# Changing a nanobody against ComFB, residue by residue

The residue that stands out at this site is a phenylalanine on a helix of the target, competence protein ComFB from Gammaproteobacteria. The starting nanobody (VHH) surrounds it with side chains, while CDR3 reaches across to a patch rich in acidic residues.

Target sequence: MILDNIHNHFENLVCEEIQRYQAKQGKTFSDHALEDVACLALNHLPARYVRHSVDIAFYLTPKEHADMDQQVSDAVAVAFDLVVLHPHQD

Starting nanobody: QVQLVESGGRLVQTGGSLRLSCAASGDTLSDYHVGWFRQAPGKEREFVAAIEAKGGETYYADSVAGRFTISRDNAKNTVALQMNSLKPEDTAIYYCAAHDPRRYRGGIHYWGQGTQVTVSS

Here is the predicted structure of the unmutated complex.
Amino acid sequence: MILDNIHNHFENLVCEEIQRYQAKQGKTFSDHALEDVACLALNHLPARYVRHSVDIAFYLTPKEHADMDQQVSDAVAVAFDLVVLHPHQD
Amino acid sequence: QVQLVESGGRLVQTGGSLRLSCAASGDTLSDYHVGWFRQAPGKEREFVAAIEAKGGETYYADSVAGRFTISRDNAKNTVALQMNSLKPEDTAIYYCAAHDPRRYRGGIHYWGQGTQVTVSS
Repeated sequence: MILDNIHNHFENLVCEEIQRYQAKQGKTFSDHALEDVACLALNHLPARYVRHSVDIAFYLTPKEHADMDQQVSDAVAVAFDLVVLHPHQD
Repeated sequence: QVQLVESGGRLVQTGGSLRLSCAASGDTLSDYHVGWFRQAPGKEREFVAAIEAKGGETYYADSVAGRFTISRDNAKNTVALQMNSLKPEDTAIYYCAAHDPRRYRGGIHYWGQGTQVTVSS
């Protein structure tokens, strides 16, 4: 189907930033915590649908890339803060 | 890490042809999205052409579409830009660029040092 070959580029950026954050903190979180972080971050980011990362990598300016990276970093950091302060009681 | 070195830039006449090459060392270039950018004196660096990792789809700026062709040679670990029907406005330093599709942050991850193309009238 038409949507099978497109994706929201912010999903890729969030996933990558979550890995960067965990490496920087020197710890790993449960899958459920990471899913909560991803949901929180993505729900505060705009959508950017593309077919391939080349559509972004070569067509955006360095400033546009830096702005997107900063948006993602901020959203993920806030999402982790919320999940840490309000962990699920399982 | 990949290191990129461009070659093939020189002086050519209007209407002529030129082939640029981008050689990679330190990693396998077929795993990268690779492109060419150019910068004329006093202008900002601009996109020229790109080819997806693994020899996939190609993309061209409107100003070069139909005249330039980007291609890979995976055995030689190179990417080439064939430039036909050259015009004086194609005069610029041409840069090879690579993006690792496994890394989304940052856009272009590696740049070459550039090769000068001069098209005389």

All structures and binding effects here are computed, and none comes from a lab measurement. Numbering runs sequentially along each chain, with no antibody scheme. Changes are always in the binder, and each variant is compared with the baseline, meaning the best design so far.

## V34D

In silico, V34D leaves affinity about level with the baseline. Valine and aspartate at this CDR1 position both only graze target F58, which may be why the added charge matters so little. The baseline keeps V34.

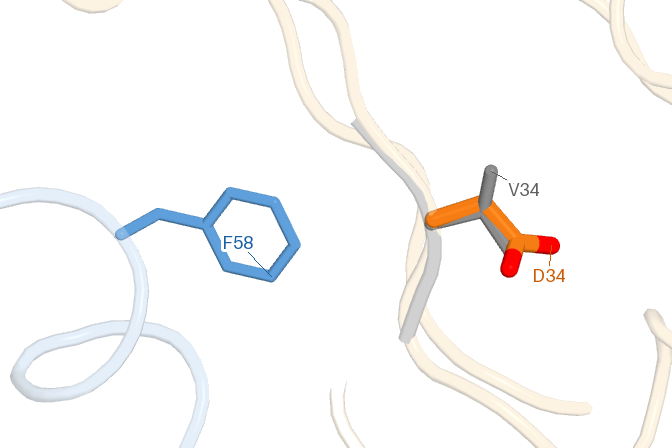
V34D near target F58, with the old side chain in gray, the new one in orange and target residues in blue. Only one of the repeated predictions is pictured each time, with dashes for its possible hydrogen bonds; a bond that most other predictions lack is treated as absent in the text.

## A50K

For binding the target, A50K presumably beats the baseline. In CDR2, alanine simply rests against target F58, whereas lysine keeps that contact and forms a salt bridge with target D55. Its hydrocarbon stem and charged tip seem well suited to a ring beside an acid. The gain comes despite losing binder H33's hydrogen bond to target S53 and some CDR2 packing on target H52 and V54. K50 joins the baseline.

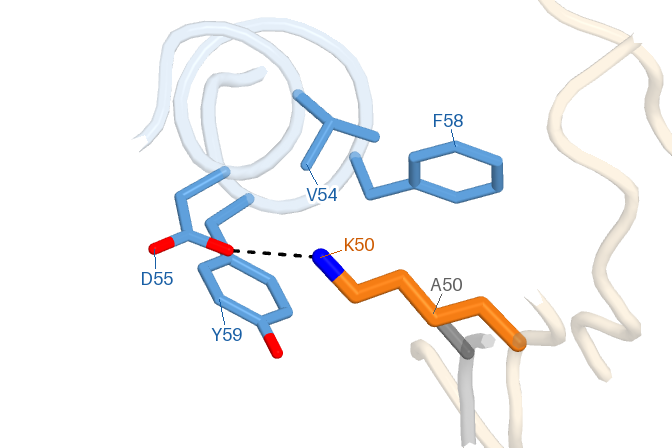
A50K with target V54, D55, F58 and Y59.

## Y104D

With Y104D, the predicted hold on the target loosens. This CDR3 tyrosine lies against target H9, N12, L13, E16 and S53. Aspartate keeps the backbone hydrogen bond to E16 and adds hydrogen bonds to N12 and S53, but its packing shrinks to H9 and N12, and it puts a negative charge near E16. The new bonds apparently cannot make up for that, so Y104 stays.

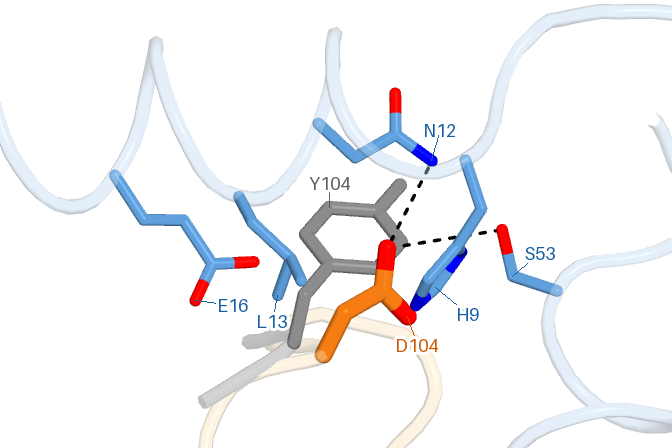
Y104D with target H9, N12, L13, E16 and S53.

## V34T

V34T gives a binder predicted to be about as tight as the baseline. Threonine is close to valine in shape and likewise only brushes target F58. The baseline is unchanged.

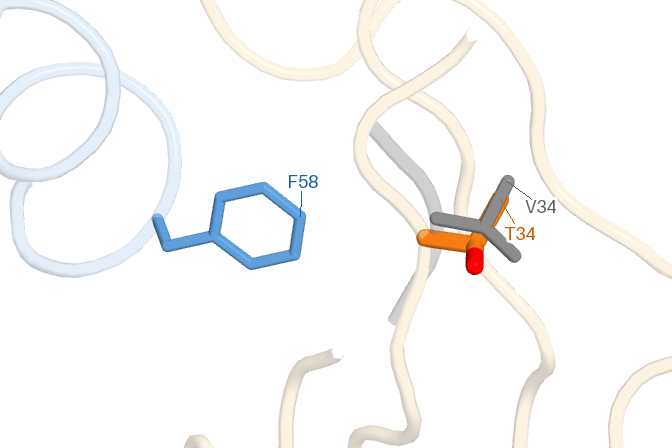
V34T beside target F58.

## H99N

Given H99N, the variant is expected to surpass the baseline. Both residues sit against target A57 and F58 from the start of CDR3, and binder I108 now reaches A57 too. The smaller, neutral amide may let the loop settle more comfortably, though the contacts say little more. N99 is carried forward.

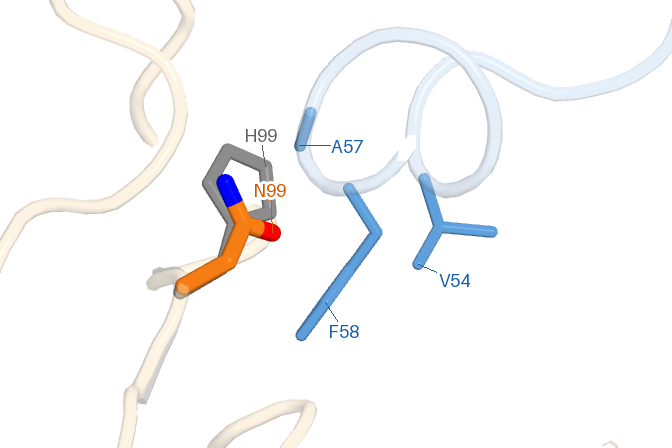
H99N with target V54, A57 and F58.

## Y104W and G106Q

Computed affinity drops far below the baseline with Y104W and G106Q together. No reliable pose emerges, so there are no new contacts to read. Both changes add bulk to CDR3, one where tyrosine covers target H9, N12, L13, E16 and S53, the other where glycine's backbone hydrogen-bonds to target D69. Either could be responsible, and neither is kept.

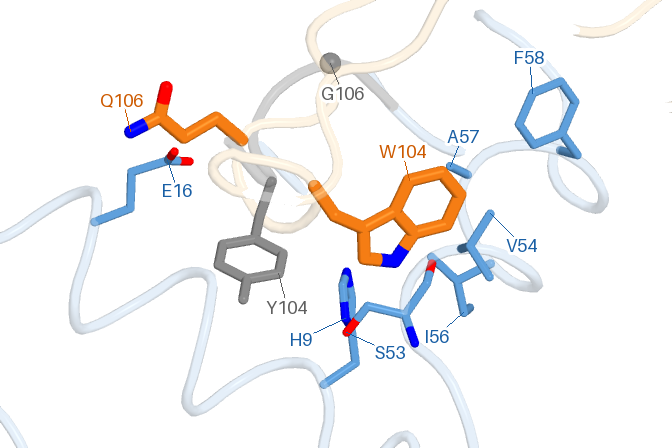
Y104W and G106Q laid onto the earlier pose, with target H9, E16, A57, F58 and nearby residues.

## K50L

K50L presumably makes a far weaker binder than the baseline. Leucine packs against target V54 and F58 but cannot form the salt bridge to D55. Binder F47 also shifts from target F58 to target Y59, and binder Y104 loses target S53. Extra packing on V54 seems a poor substitute for the charge pair, so K50 stays.

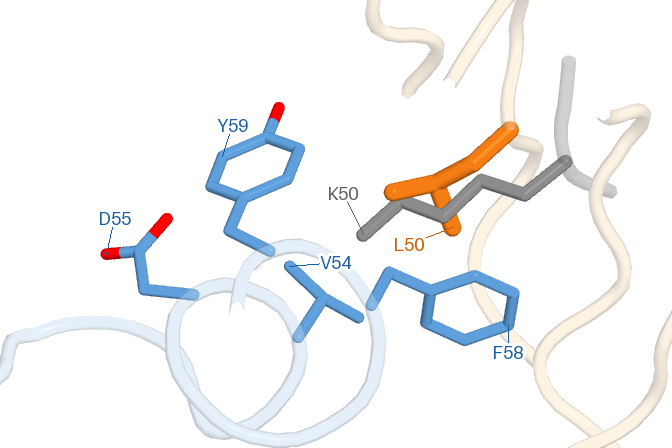
K50L with target V54, D55, F58 and Y59.

## G107N and I108G

With G107N and I108G, the modelled grip loosens sharply, and the binder cannot be placed with confidence. In the baseline's CDR3, G107 only skims target A57 and H65, while I108 packs against A57 and F58. Losing that hydrophobic side chain could hurt, as could restricting the backbone at 107, but this variant cannot separate the two. Both are dropped.

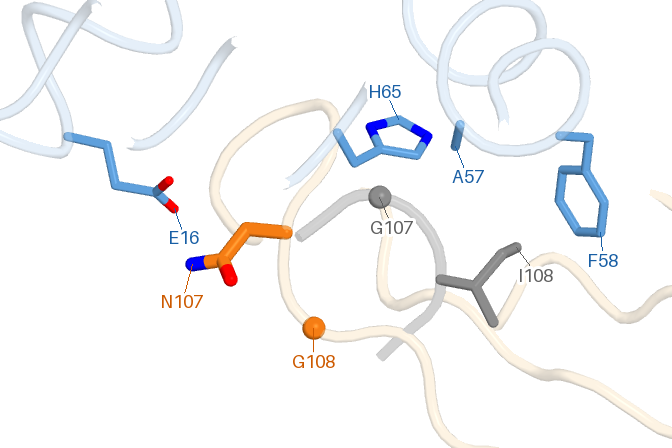
G107N and I108G laid onto the earlier pose, with target E16, A57, F58 and H65.

## G35I

The G35I variant is predicted to be a much looser binder than the baseline, with no dependable pose. This CDR1 glycine makes only glancing contact with target F58, so lost contacts hardly explain the result. A branched side chain may crowd the space around the ring. G35 stays.

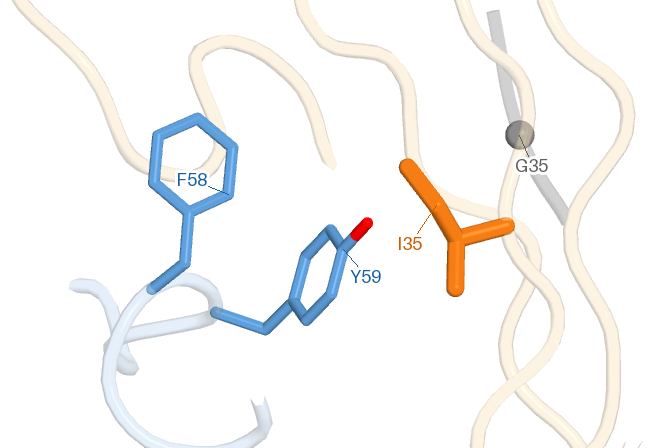
G35I with target F58 and Y59.

## G106Y and I108K

Given G106Y and I108K, the variant should fall far short of the baseline in prediction, and no convincing pose is found. The pair puts a large ring where the backbone meets target D69, and a charge where isoleucine covers target A57 and F58. Either might disrupt CDR3, and neither is kept.

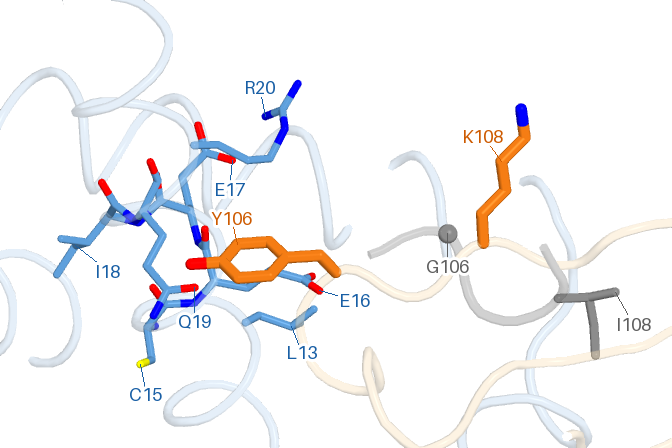
G106Y and I108K laid onto the earlier pose, with target L13, E16, E17, R20 and nearby residues.

## R103H

In silico, R103H binds roughly on par with the baseline. This CDR3 arginine has only marginal contact with target E16, while histidine hydrogen-bonds to it. The new bond may just offset the loss of positive charge near an acidic patch. R103 remains.

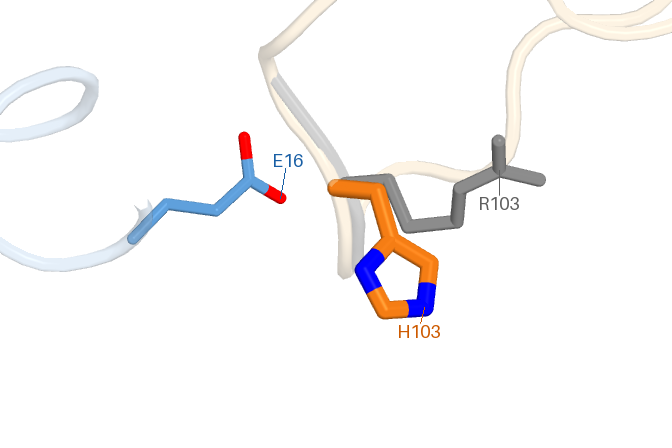
R103H beside target E16.

## Y59N and R102K

Together, Y59N and R102K presumably make the binder superior to the baseline. Binder position 59, in CDR2, has no stable target contact before or after, and position 102, in CDR3, only grazes target E16 either way. Elsewhere, binder K50 picks up target V54 and binder I108 loses target A57. These contacts do not clearly explain the gain, and neither change can be credited alone. Both enter the baseline.

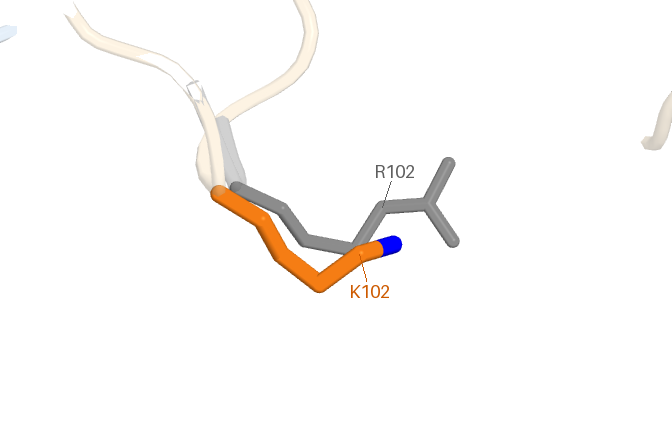
R102K, with no target residue close enough to be drawn.

## G35T

With G35T, the predicted hold weakens greatly, and no trustworthy pose is found. Threonine is smaller and more polar than isoleucine, yet it too is poorly tolerated near target F58. That suggests a lack of room or a backbone that needs glycine, so G35 stays.

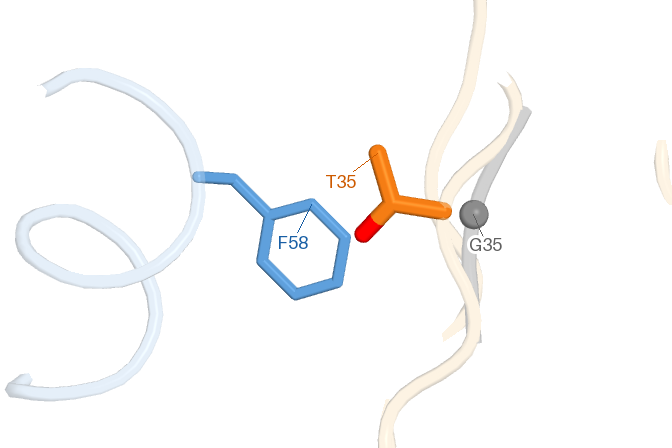
G35T laid onto the earlier pose, beside target F58.

## R105Y

R105Y yields a binder computed to be looser than the baseline. This CDR3 arginine forms a salt bridge with target E17, bonds to E16 through its backbone, and packs against D69 and the like-charged R20. Tyrosine keeps the backbone bond, spreads onto target L13 and V72, and hydrogen-bonds to E17 and the backbone of D69 and S73. But the salt bridge goes, as does binder Y104's packing on E16. Charge seems to matter more than coverage here, and R105 stays.

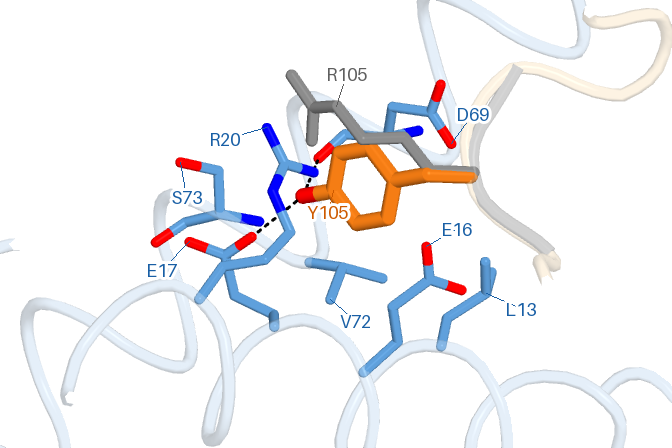
R105Y with target L13, E16, E17, R20, D69, V72 and S73.

## N99E

Given N99E, the variant is expected to fall well below the baseline, and its pose is unresolved. Asparagine sits against the nonpolar target residues A57 and F58, where a longer, charged side chain is probably costly to bury. N99 is retained.

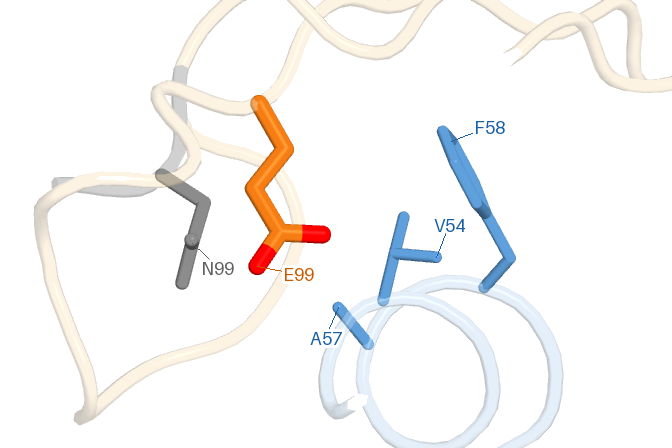
N99E with target V54, A57 and F58.

## R105H

In silico, R105H lowers affinity steeply relative to the baseline. Histidine engages only target E16, through packing and hydrogen bonds, giving up the E17 salt bridge and the contacts with R20 and D69. Being shorter and mostly neutral, it seems to supply neither arginine's charge nor tyrosine's reach. R105 stays.

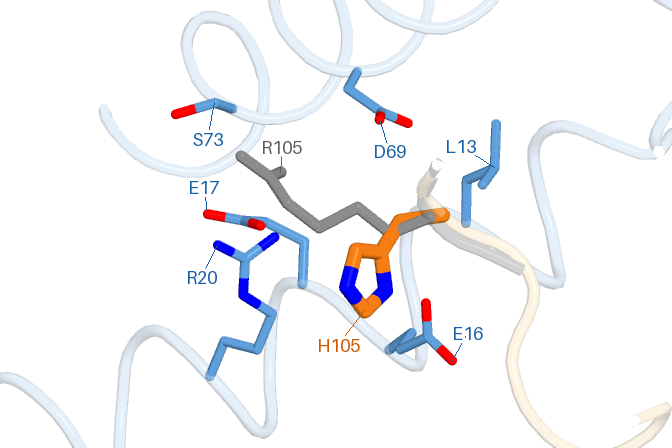
R105H with target L13, E16, E17, R20, D69 and S73.

## H33D and K50A

H33D with K50A presumably leaves the binder far inferior to the baseline. Both positions keep target F58 but lose V54, the salt bridge to D55 disappears, and binder N99 loses target A57. Binder E57 gains a salt bridge to target R51 and a hydrogen bond to target H52, apparently to little benefit. The result fits the earlier preference for K50, though the share due to H33D in CDR1 is unknown. Neither is kept.

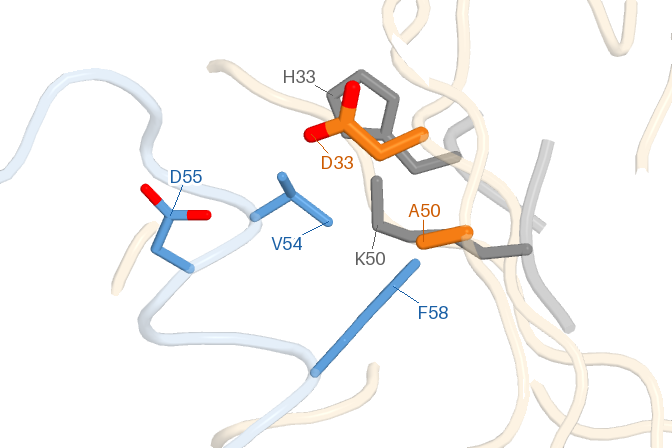
H33D and K50A with target V54, D55 and F58.

## G106Y

With G106Y alone, the modelled hold loosens drastically and no credible pose remains. This change is therefore enough to do major damage without I108K. Glycine probably lets the CDR3 backbone turn close to target D69 and bond to it, leaving no room for a ring. G106 stays.

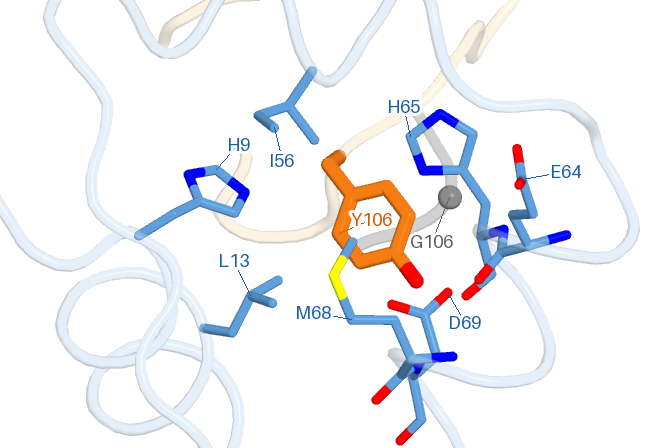
G106Y laid onto the earlier pose, with target H65, M68, D69 and nearby residues.

## The resulting design and what ComFB wants

The best design carries A50K, Y59N, H99N and R102K. It is predicted to bind far better than the starting nanobody, with moderate confidence in the modelled interface.

Final nanobody: QVQLVESGGRLVQTGGSLRLSCAASGDTLSDYHVGWFRQAPGKEREFVAKIEAKGGETNYADSVAGRFTISRDNAKNTVALQMNSLKPEDTAIYYCAANDPKRYRGGIHYWGQGTQVTVSS

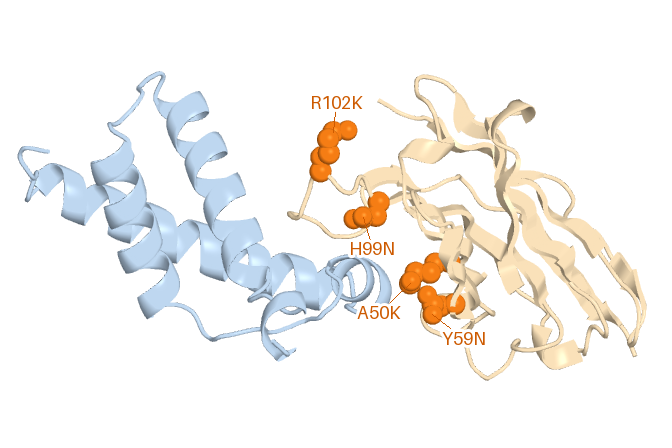
The final complex, with the target in pale blue, the binder in pale orange and the changed side chains as orange spheres.

The predictions favor a snug, largely nonpolar surround for target F58, supplied by binder H33, framework F37 and F47, the stem of K50, N99 and I108. Position 50 does best with a long, positive side chain that also reaches target D55, and position 99 with a small, neutral one. On the other side of the site, they favor tyrosine at 104, spread over target H9, N12, L13 and E16, and arginine at 105, paired with target E17. Glycine is preferred at 35, near target F58, and at 106, whose backbone meets target D69.

The models argue against adding bulk at those glycines, placing acids at 99 or 104, and trading either salt bridge for more packing. Positions 34 and 103 tolerate the changes tried, without a predicted gain. Extra hydrogen bonds alone are a poor guide here, since variants at 103, 104 and 105 all add them without improving computed binding.